Engineer: The target is the tRNA(fMet)-specific endonuclease VapC from Pseudomonadota.

Target sequence: MSPKYMLDTNMCIFLMKNTPKAVVERFSQHFVGEIVMSAITWAELQRGLGIYQSQADFDKLSAVIKVVPFDDKAGEMFGKMMQAGKFKACFDTLIACHALSLGLTIVTNNVDDFEGFGLVIEDWTK

Starting minibinder sequence: SRKEKVRELEKFIKALEKVLKNGASEEEVYKVAEKFGGKVYAVDYLIASLLAKIREAEDLTPEKVEEILKENIEDAKELLEELKKKA

Modelled complex:
């Protein structure tokens, strides 16, 4: 099964918390393999381990969503976008470039943060 | 297809209900998890939640396994109703 969607960090947190219901239900309507997260998202989530979420929460998340490595193609996309001169070097930019490099739809409730990259964006809280 | 997702979730629910009815044990839970994973996120999400709670439990008594199973079955039935509504 080829992936179609990349979740941003907030969507992954919602799945660990089992709320809001809209996100869990929308996620549950898909076949295994369709949804991934960037290794950049995984790194961002790790800052909250033992503070906001438990190891059990992380085990639950990683059992169902594949972490995709941030590879050379993602890095080339990042370099291209940074040369365009209007993007910050931050986690959201890395994640956006990763999704672009793979041709994936970004799933986020922070639509404004991902505007301007040329991504297809979906908000599963709606 | 939607019918395929509903069918897989229904089979999973029946399997968990059978474990609960016949005497809940950690071993029987793992057998269900092995049998049903890898097809639909609804089932894999429920399996991951079930196994996480079992592994996190400080004192895993038969009563605790029953409690975890009942909660998981309730969640599974809620997801099933939502999948059926999306006709």
């Amino acid at each position: 099964m080829s992936p179609k969607y990349m979740l941003d960090t907030n969507m992954c947190i919602f799945l660990m918390k089992n709320t809001p219901k809209a996100v869990v239900e929308r996620f549950s309507q898909h076949f295994v393999g369709e949804i991934v997260m960037s290794a950049i998202t995984w790194a961002e989530l790790q800052r909250g381990l033992g503070i906001y979420q438990s190891q059990a929460d992380f085990d639950k998340l990683s059992a169902v969503i594949k972490v995709v490595p941030f590879d050379d193609k993602a890095g080339e996309m990042f370099g291209k976008m940074m040369q365009a001169g209007k993007f910050k070097a931050c986690f959201d930019t890395l994640i956006a470039c990763h999704a672009l490099s793979l041709g994936l739809t970004i799933v986020t409730n922070n639509v404004d943060d991902f505007e301007g990259f040329g991504l297809v964006i979906e908000d599963w809280t709606k | 297809s939607r019918k395929e997702k509903v069918r897989e979730l229904e089979k999973f629910i029946k399997a968990l209900e059978k474990v609960l009815k016949n005497g809940a044990s950690e071993e029987e839970v793992y057998k269900v998890a092995e049998k049903f994973g890898g097809k639909v996120y609804a089932v894999d999400y429920l399996i991951a939640s079930l196994l996480a709670k079992i592994r996190e439990a400080e004192d895993l008594t038969p009563e605790k396994v029953e409690e975890i199973l009942k909660e998981n079955i309730e969640d599974a039935k809620e997801l099933l109703e939502e999948l059926k509504k999306k006709a």

Analyst: The structures and the effect of each replacement are computed predictions, not measurements.

Engineer: Does L79N in the binder tend to improve or spoil binding?

Analyst: It is predicted to spoil it badly. L79, in binder helix 4, rests against the target's E25, and with asparagine there is no reliable bound arrangement. Leucine probably covers the nonpolar stem of that glutamate in a way a small polar amide cannot. The starting sequence remains the working design.

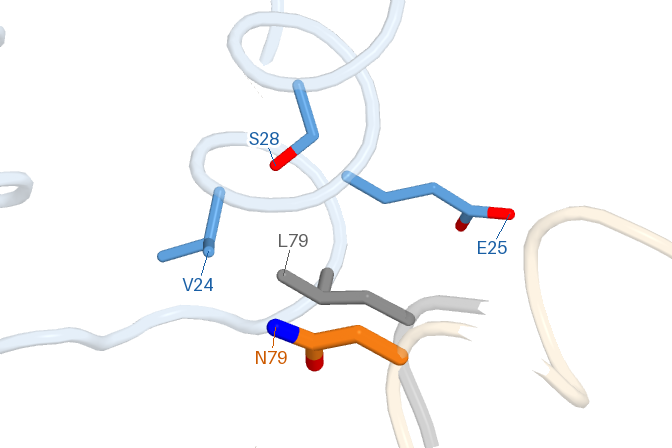
L79N near target V24, E25 and S28, with the old side chain in gray, the new one in orange and target residues in blue. Only one of the repeated predictions is pictured each time, with dashes for its possible hydrogen bonds; the description keeps to bonds found in a majority of the models.

Engineer: Is the E82D variant's binding stronger or weaker?

Analyst: Weaker, by prediction, so it is set aside. The binder's E82, also in helix 4, touches target E25 despite their shared negative charge. With aspartate, the binder's placement becomes uncertain. The shorter side chain may give up packing while keeping the repulsion.

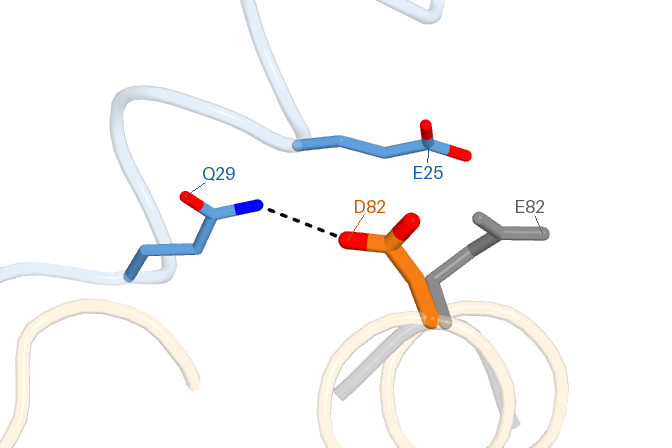
E82D with target E25 and Q29.

Engineer: Should I expect R2L to boost binding?

Analyst: Yes, a boost is predicted. R2, in binder helix 1, has no consistent partner on the target, whereas leucine lies against Q29. Binder K5 also gains contact with target H30, while binder L83 and K86 draw away from Q29. The new packing in helix 1 seems to outweigh those losses. R2L joins the working design.

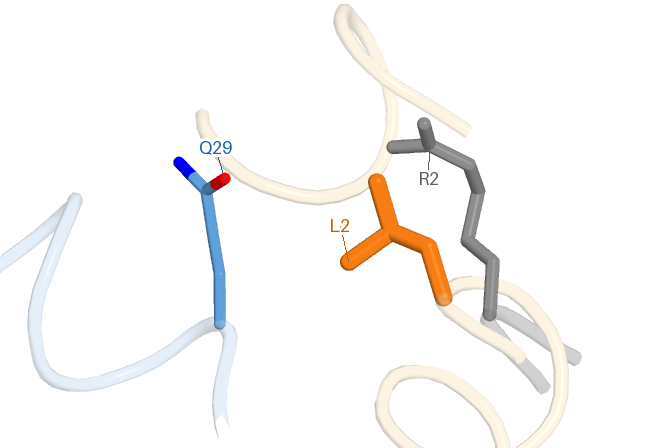
R2L with target Q29.

Engineer: Does L83K help or harm binding?

Analyst: It is expected to harm it greatly, so leucine stays. In the working design, L83 in helix 4 only grazes target E25, S28 and Q29, yet lysine leaves no dependable model of the complex. Such light contacts hardly explain the loss, though leucine may also support the binder's own fold.

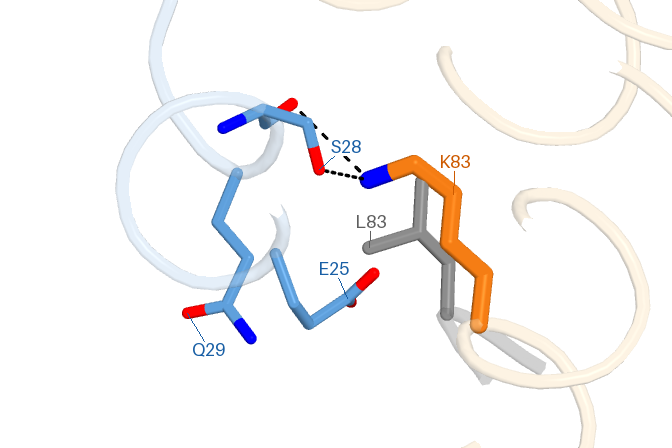
L83K with target E25, S28 and Q29.

Engineer: Which word fits the G38I variant's binding, stronger or weaker?

Analyst: Much weaker, as modelled. G38 sits in a binder loop, just brushing target V32, and the isoleucine variant cannot be placed with confidence. Glycine permits backbone angles and tight spaces that bulky residues do not, and this loop may need either. Glycine is retained.

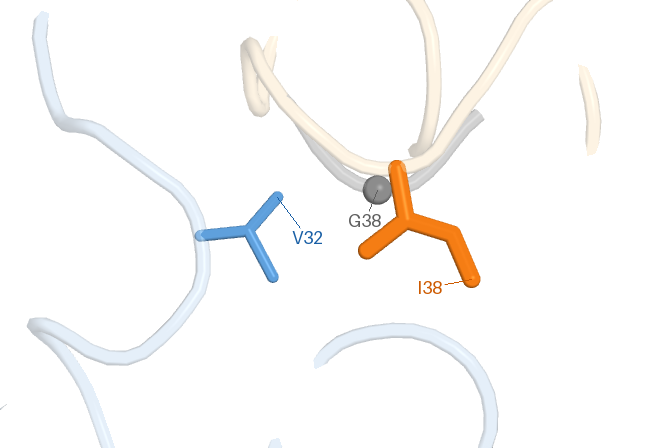
G38I with target V32.

Engineer: Would R55P give binding a boost?

Analyst: No, expect a steep decline. R55, in binder helix 3, can form a salt bridge with target D59, and no clear binding mode emerges with proline. Proline removes the positive charge and tends to disrupt helices, so either effect could be responsible. The working design keeps arginine.

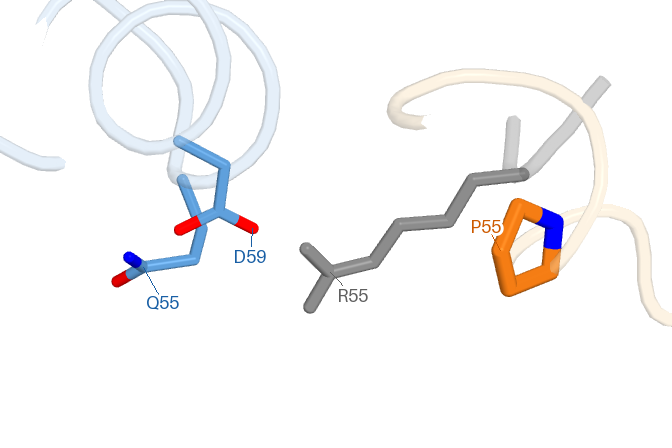
R55P with target Q55 and D59.

Engineer: Can you tell me whether E82R improves or spoils binding?

Analyst: It improves predicted binding. Where the binder's glutamate puts a like charge beside target E25, arginine forms a salt bridge with it and also leans on target K21. Binder K86 picks up contact with E25, while binder Y45 loses its packing against target N18. Turning repulsion into attraction is the likely benefit, which fits the poor result with aspartate. E82R is carried forward with R2L.

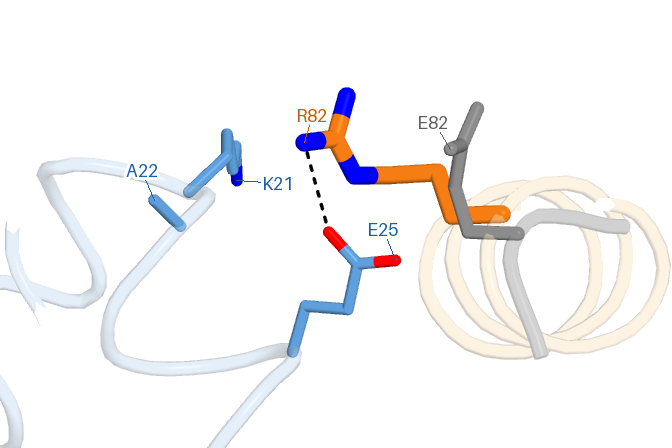
E82R with target K21, A22 and E25.

Engineer: Stronger or weaker binding for Y41H?

Analyst: Far weaker in the prediction, so tyrosine stays. Y41, in binder helix 3, nestles among target F27, H30, F31, V32 and I35. It shares a backbone hydrogen bond with H30 and also bonds to the target backbone at G33, E34 and I35. Histidine keeps the packing partners and the H30 bond, but trades the other bonds for one to the F31 backbone. Binder L2 also loses target Q29. These changes alone do not establish why the drop is so large.

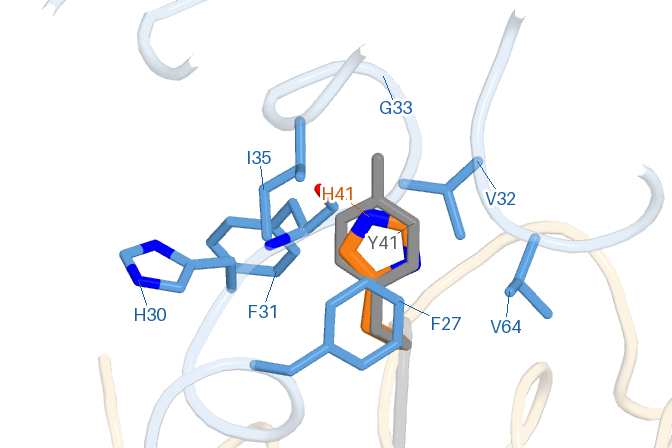
Y41H with target F27, H30, F31, V32, G33, I35 and V64.

Engineer: Should I expect a gain from A42I?

Analyst: No, a large decline is predicted. A42, in binder helix 3, sits against target S28, and the isoleucine variant has no convincing docked position. A space that suits a methyl group is probably too tight for a branched side chain. Alanine remains.

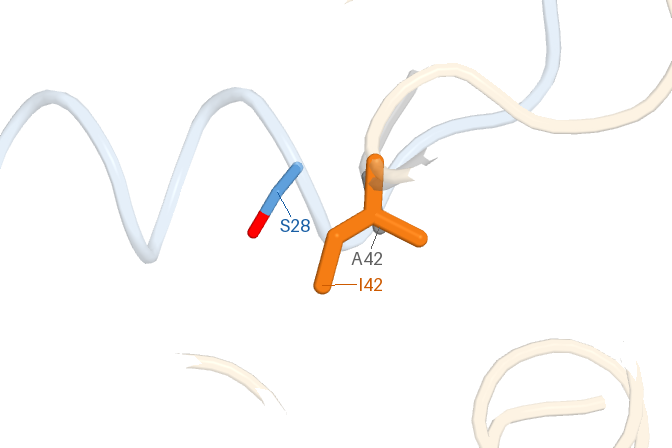
A42I with target S28.

Engineer: Does V40Q tend to improve binding or spoil it?

Analyst: It spoils computed binding severely and is not adopted. V40, in the binder loop, packs against target F31, and with glutamine the complex becomes uncertain. A compact hydrophobic side chain presumably suits that aromatic ring better than a longer, polar one.

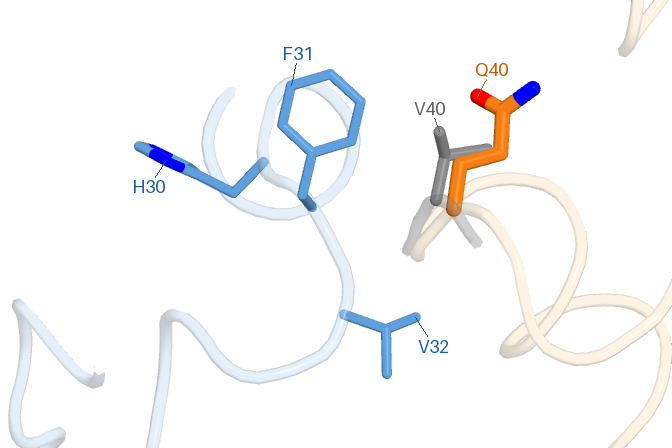
V40Q with target H30, F31 and V32.

Engineer: Pick the word for the K5I variant's binding: stronger or weaker?

Analyst: Much stronger, by prediction. K5, in binder helix 1, lies across target Q29, H30 and F31 and hydrogen bonds to the Q29 backbone. Isoleucine gives up that bond but keeps the packing. Binder Y41 now reaches target V64 too, and binder R82 settles against target E25. Isoleucine plausibly covers this patch without the cost of confining a flexible, charged lysine. K5I joins R2L and E82R in the working design.

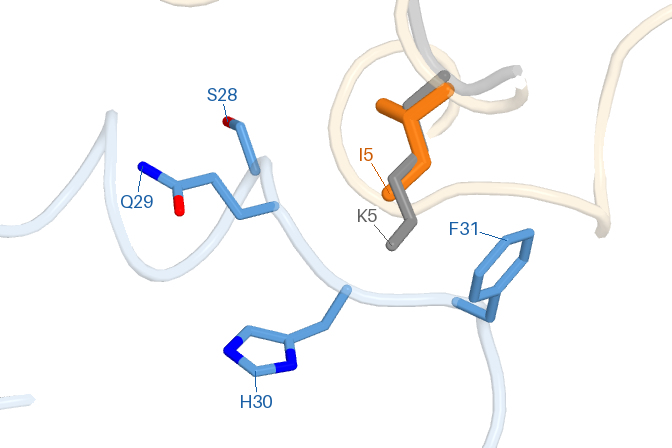
K5I with target S28, Q29, H30 and F31.

Engineer: Is S1R likely to boost binding?

Analyst: No, expect essentially no change. At the binder's N terminus, serine and arginine alike only skim target F31, so the longer side chain appears to find nothing more to hold. The working design keeps serine.

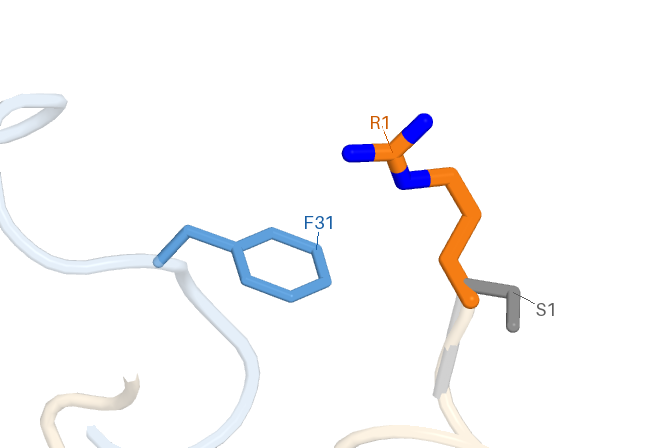
S1R with target F31.

Engineer: Would G38W improve or impair binding?

Analyst: It is predicted to impair it sharply. In place of glycine's faint contact with target V32, tryptophan reaches target A63, but binder E56 loses its contact with target A56. Taken with G38I, this suggests that the loop accommodates bulk poorly, even when the side chain finds a partner. Glycine stays.

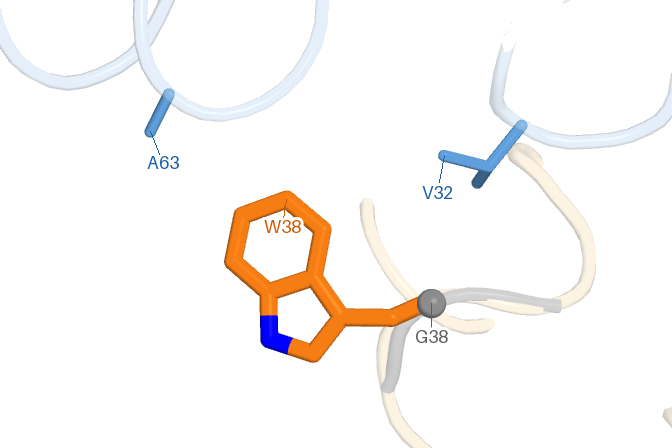
G38W with target V32 and A63.

Engineer: With K5I now in place, does V40Q make binding stronger or weaker?

Analyst: Again far weaker, as modelled, so valine stays. Valine's packing against target F31 gives way to glancing contact with H30, F31 and V32. Binder I5 loses target H30, and binder Y45 loses both target V24 and its hydrogen bond to N18. New contacts from binder Y45 to target V64 and binder A52 to target K60 evidently do not compensate. Valine seems to help seat the surrounding interface.

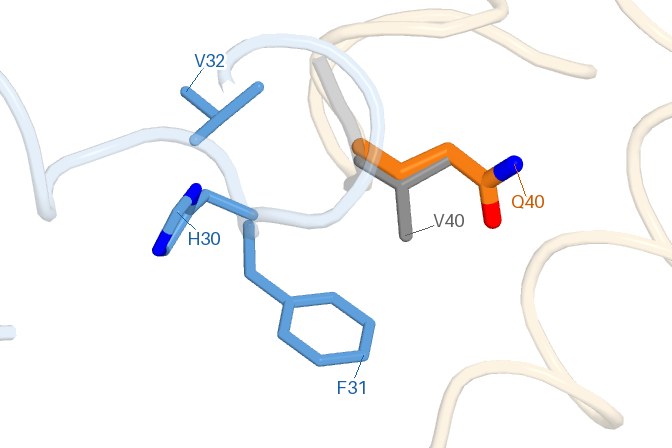
V40Q with target H30, F31 and V32.

Engineer: Should I expect Y41S to boost binding?

Analyst: No, predicted binding is about the same, and the working design keeps tyrosine. Of the ring's packing partners on the target, serine retains only F27. The backbone-to-backbone bond with H30 survives, and bonds to the H30 and F31 backbone replace those to G33, E34 and I35. Serine thus loses more contacts than histidine yet fares much better, a difference the contacts do not explain.

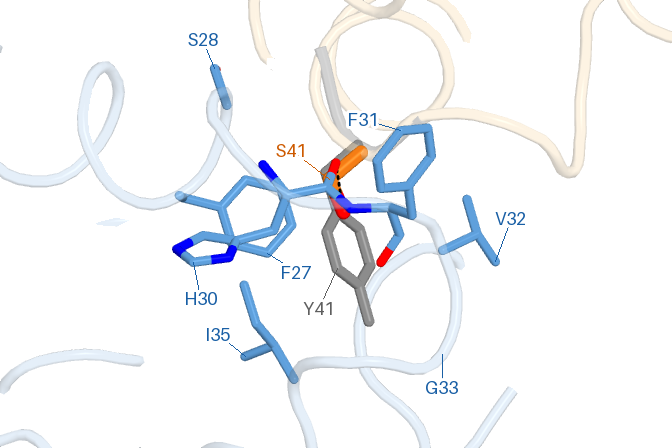
Y41S with target F27, S28, H30, F31, V32, G33 and I35.

Engineer: Does Y45W tend to improve or spoil binding?

Analyst: Neither, it seems from the prediction. Y45, in binder helix 3, touches target L15, V24, F27 and K60, and hydrogen bonds to N18 and the L15 backbone. Tryptophan loses V24 and the L15 bond, keeps the rest, and adds target L61 and V64. Binder S49 also gains a hydrogen bond to target K60. The gains and losses appear to balance, and tyrosine stays.

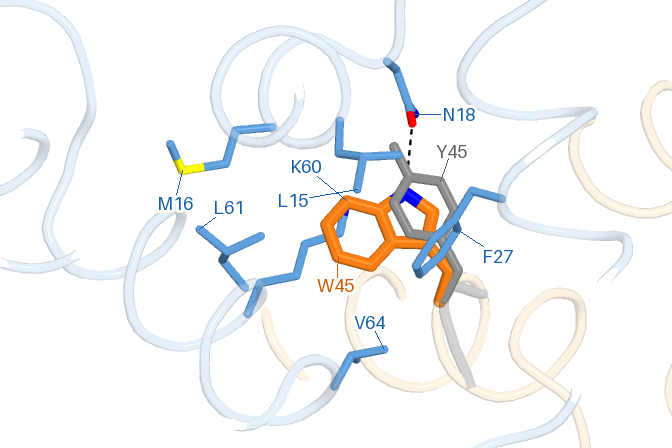
Y45W with target L15, M16, N18, F27, K60, L61 and V64.

Engineer: Which design ranks highest overall?

Analyst: The one carrying R2L, K5I and E82R. It is predicted to bind far better than the start, and its interface is modelled with confidence.

Its sequence: SLKEIVRELEKFIKALEKVLKNGASEEEVYKVAEKFGGKVYAVDYLIASLLAKIREAEDLTPEKVEEILKENIEDAKELLERLKKKA

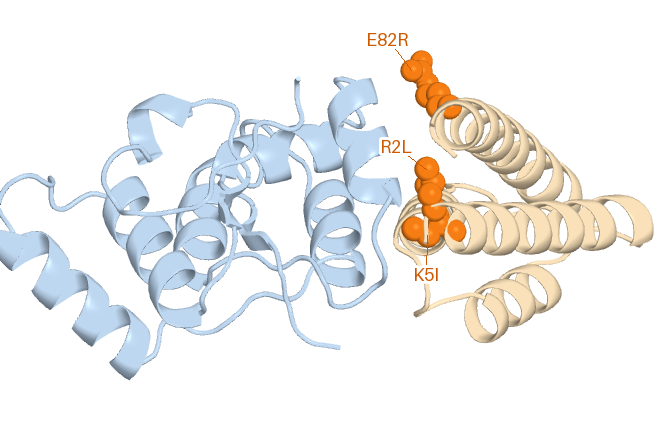
The whole final complex, with the target in pale blue, the binder in pale orange and the side chains that differ from the start as orange spheres.

Engineer: What does this target want from a binder?

Analyst: The predictions favor hydrophobic cover over target Q29, H30 and F31, supplied by binder L2, I5 and V40. Alongside it, binder K39 and Y41 pair their backbones with target V32 and H30. In binder helix 4, the predictions favor arginine at 82, facing the target's acidic E25, and leucines at 79 and 83 near target S28. Binder position 45 accepts either tyrosine or tryptophan against target L15, F27 and K60, while 41 accepts tyrosine or serine but not histidine.

They also favor keeping binder G38 and A42 small. The replacements to avoid, by the same predictions, are bulky ones at those two sites, polar or charged ones at 40, 79 and 83, an acid at 82, and proline in place of R55 in helix 3.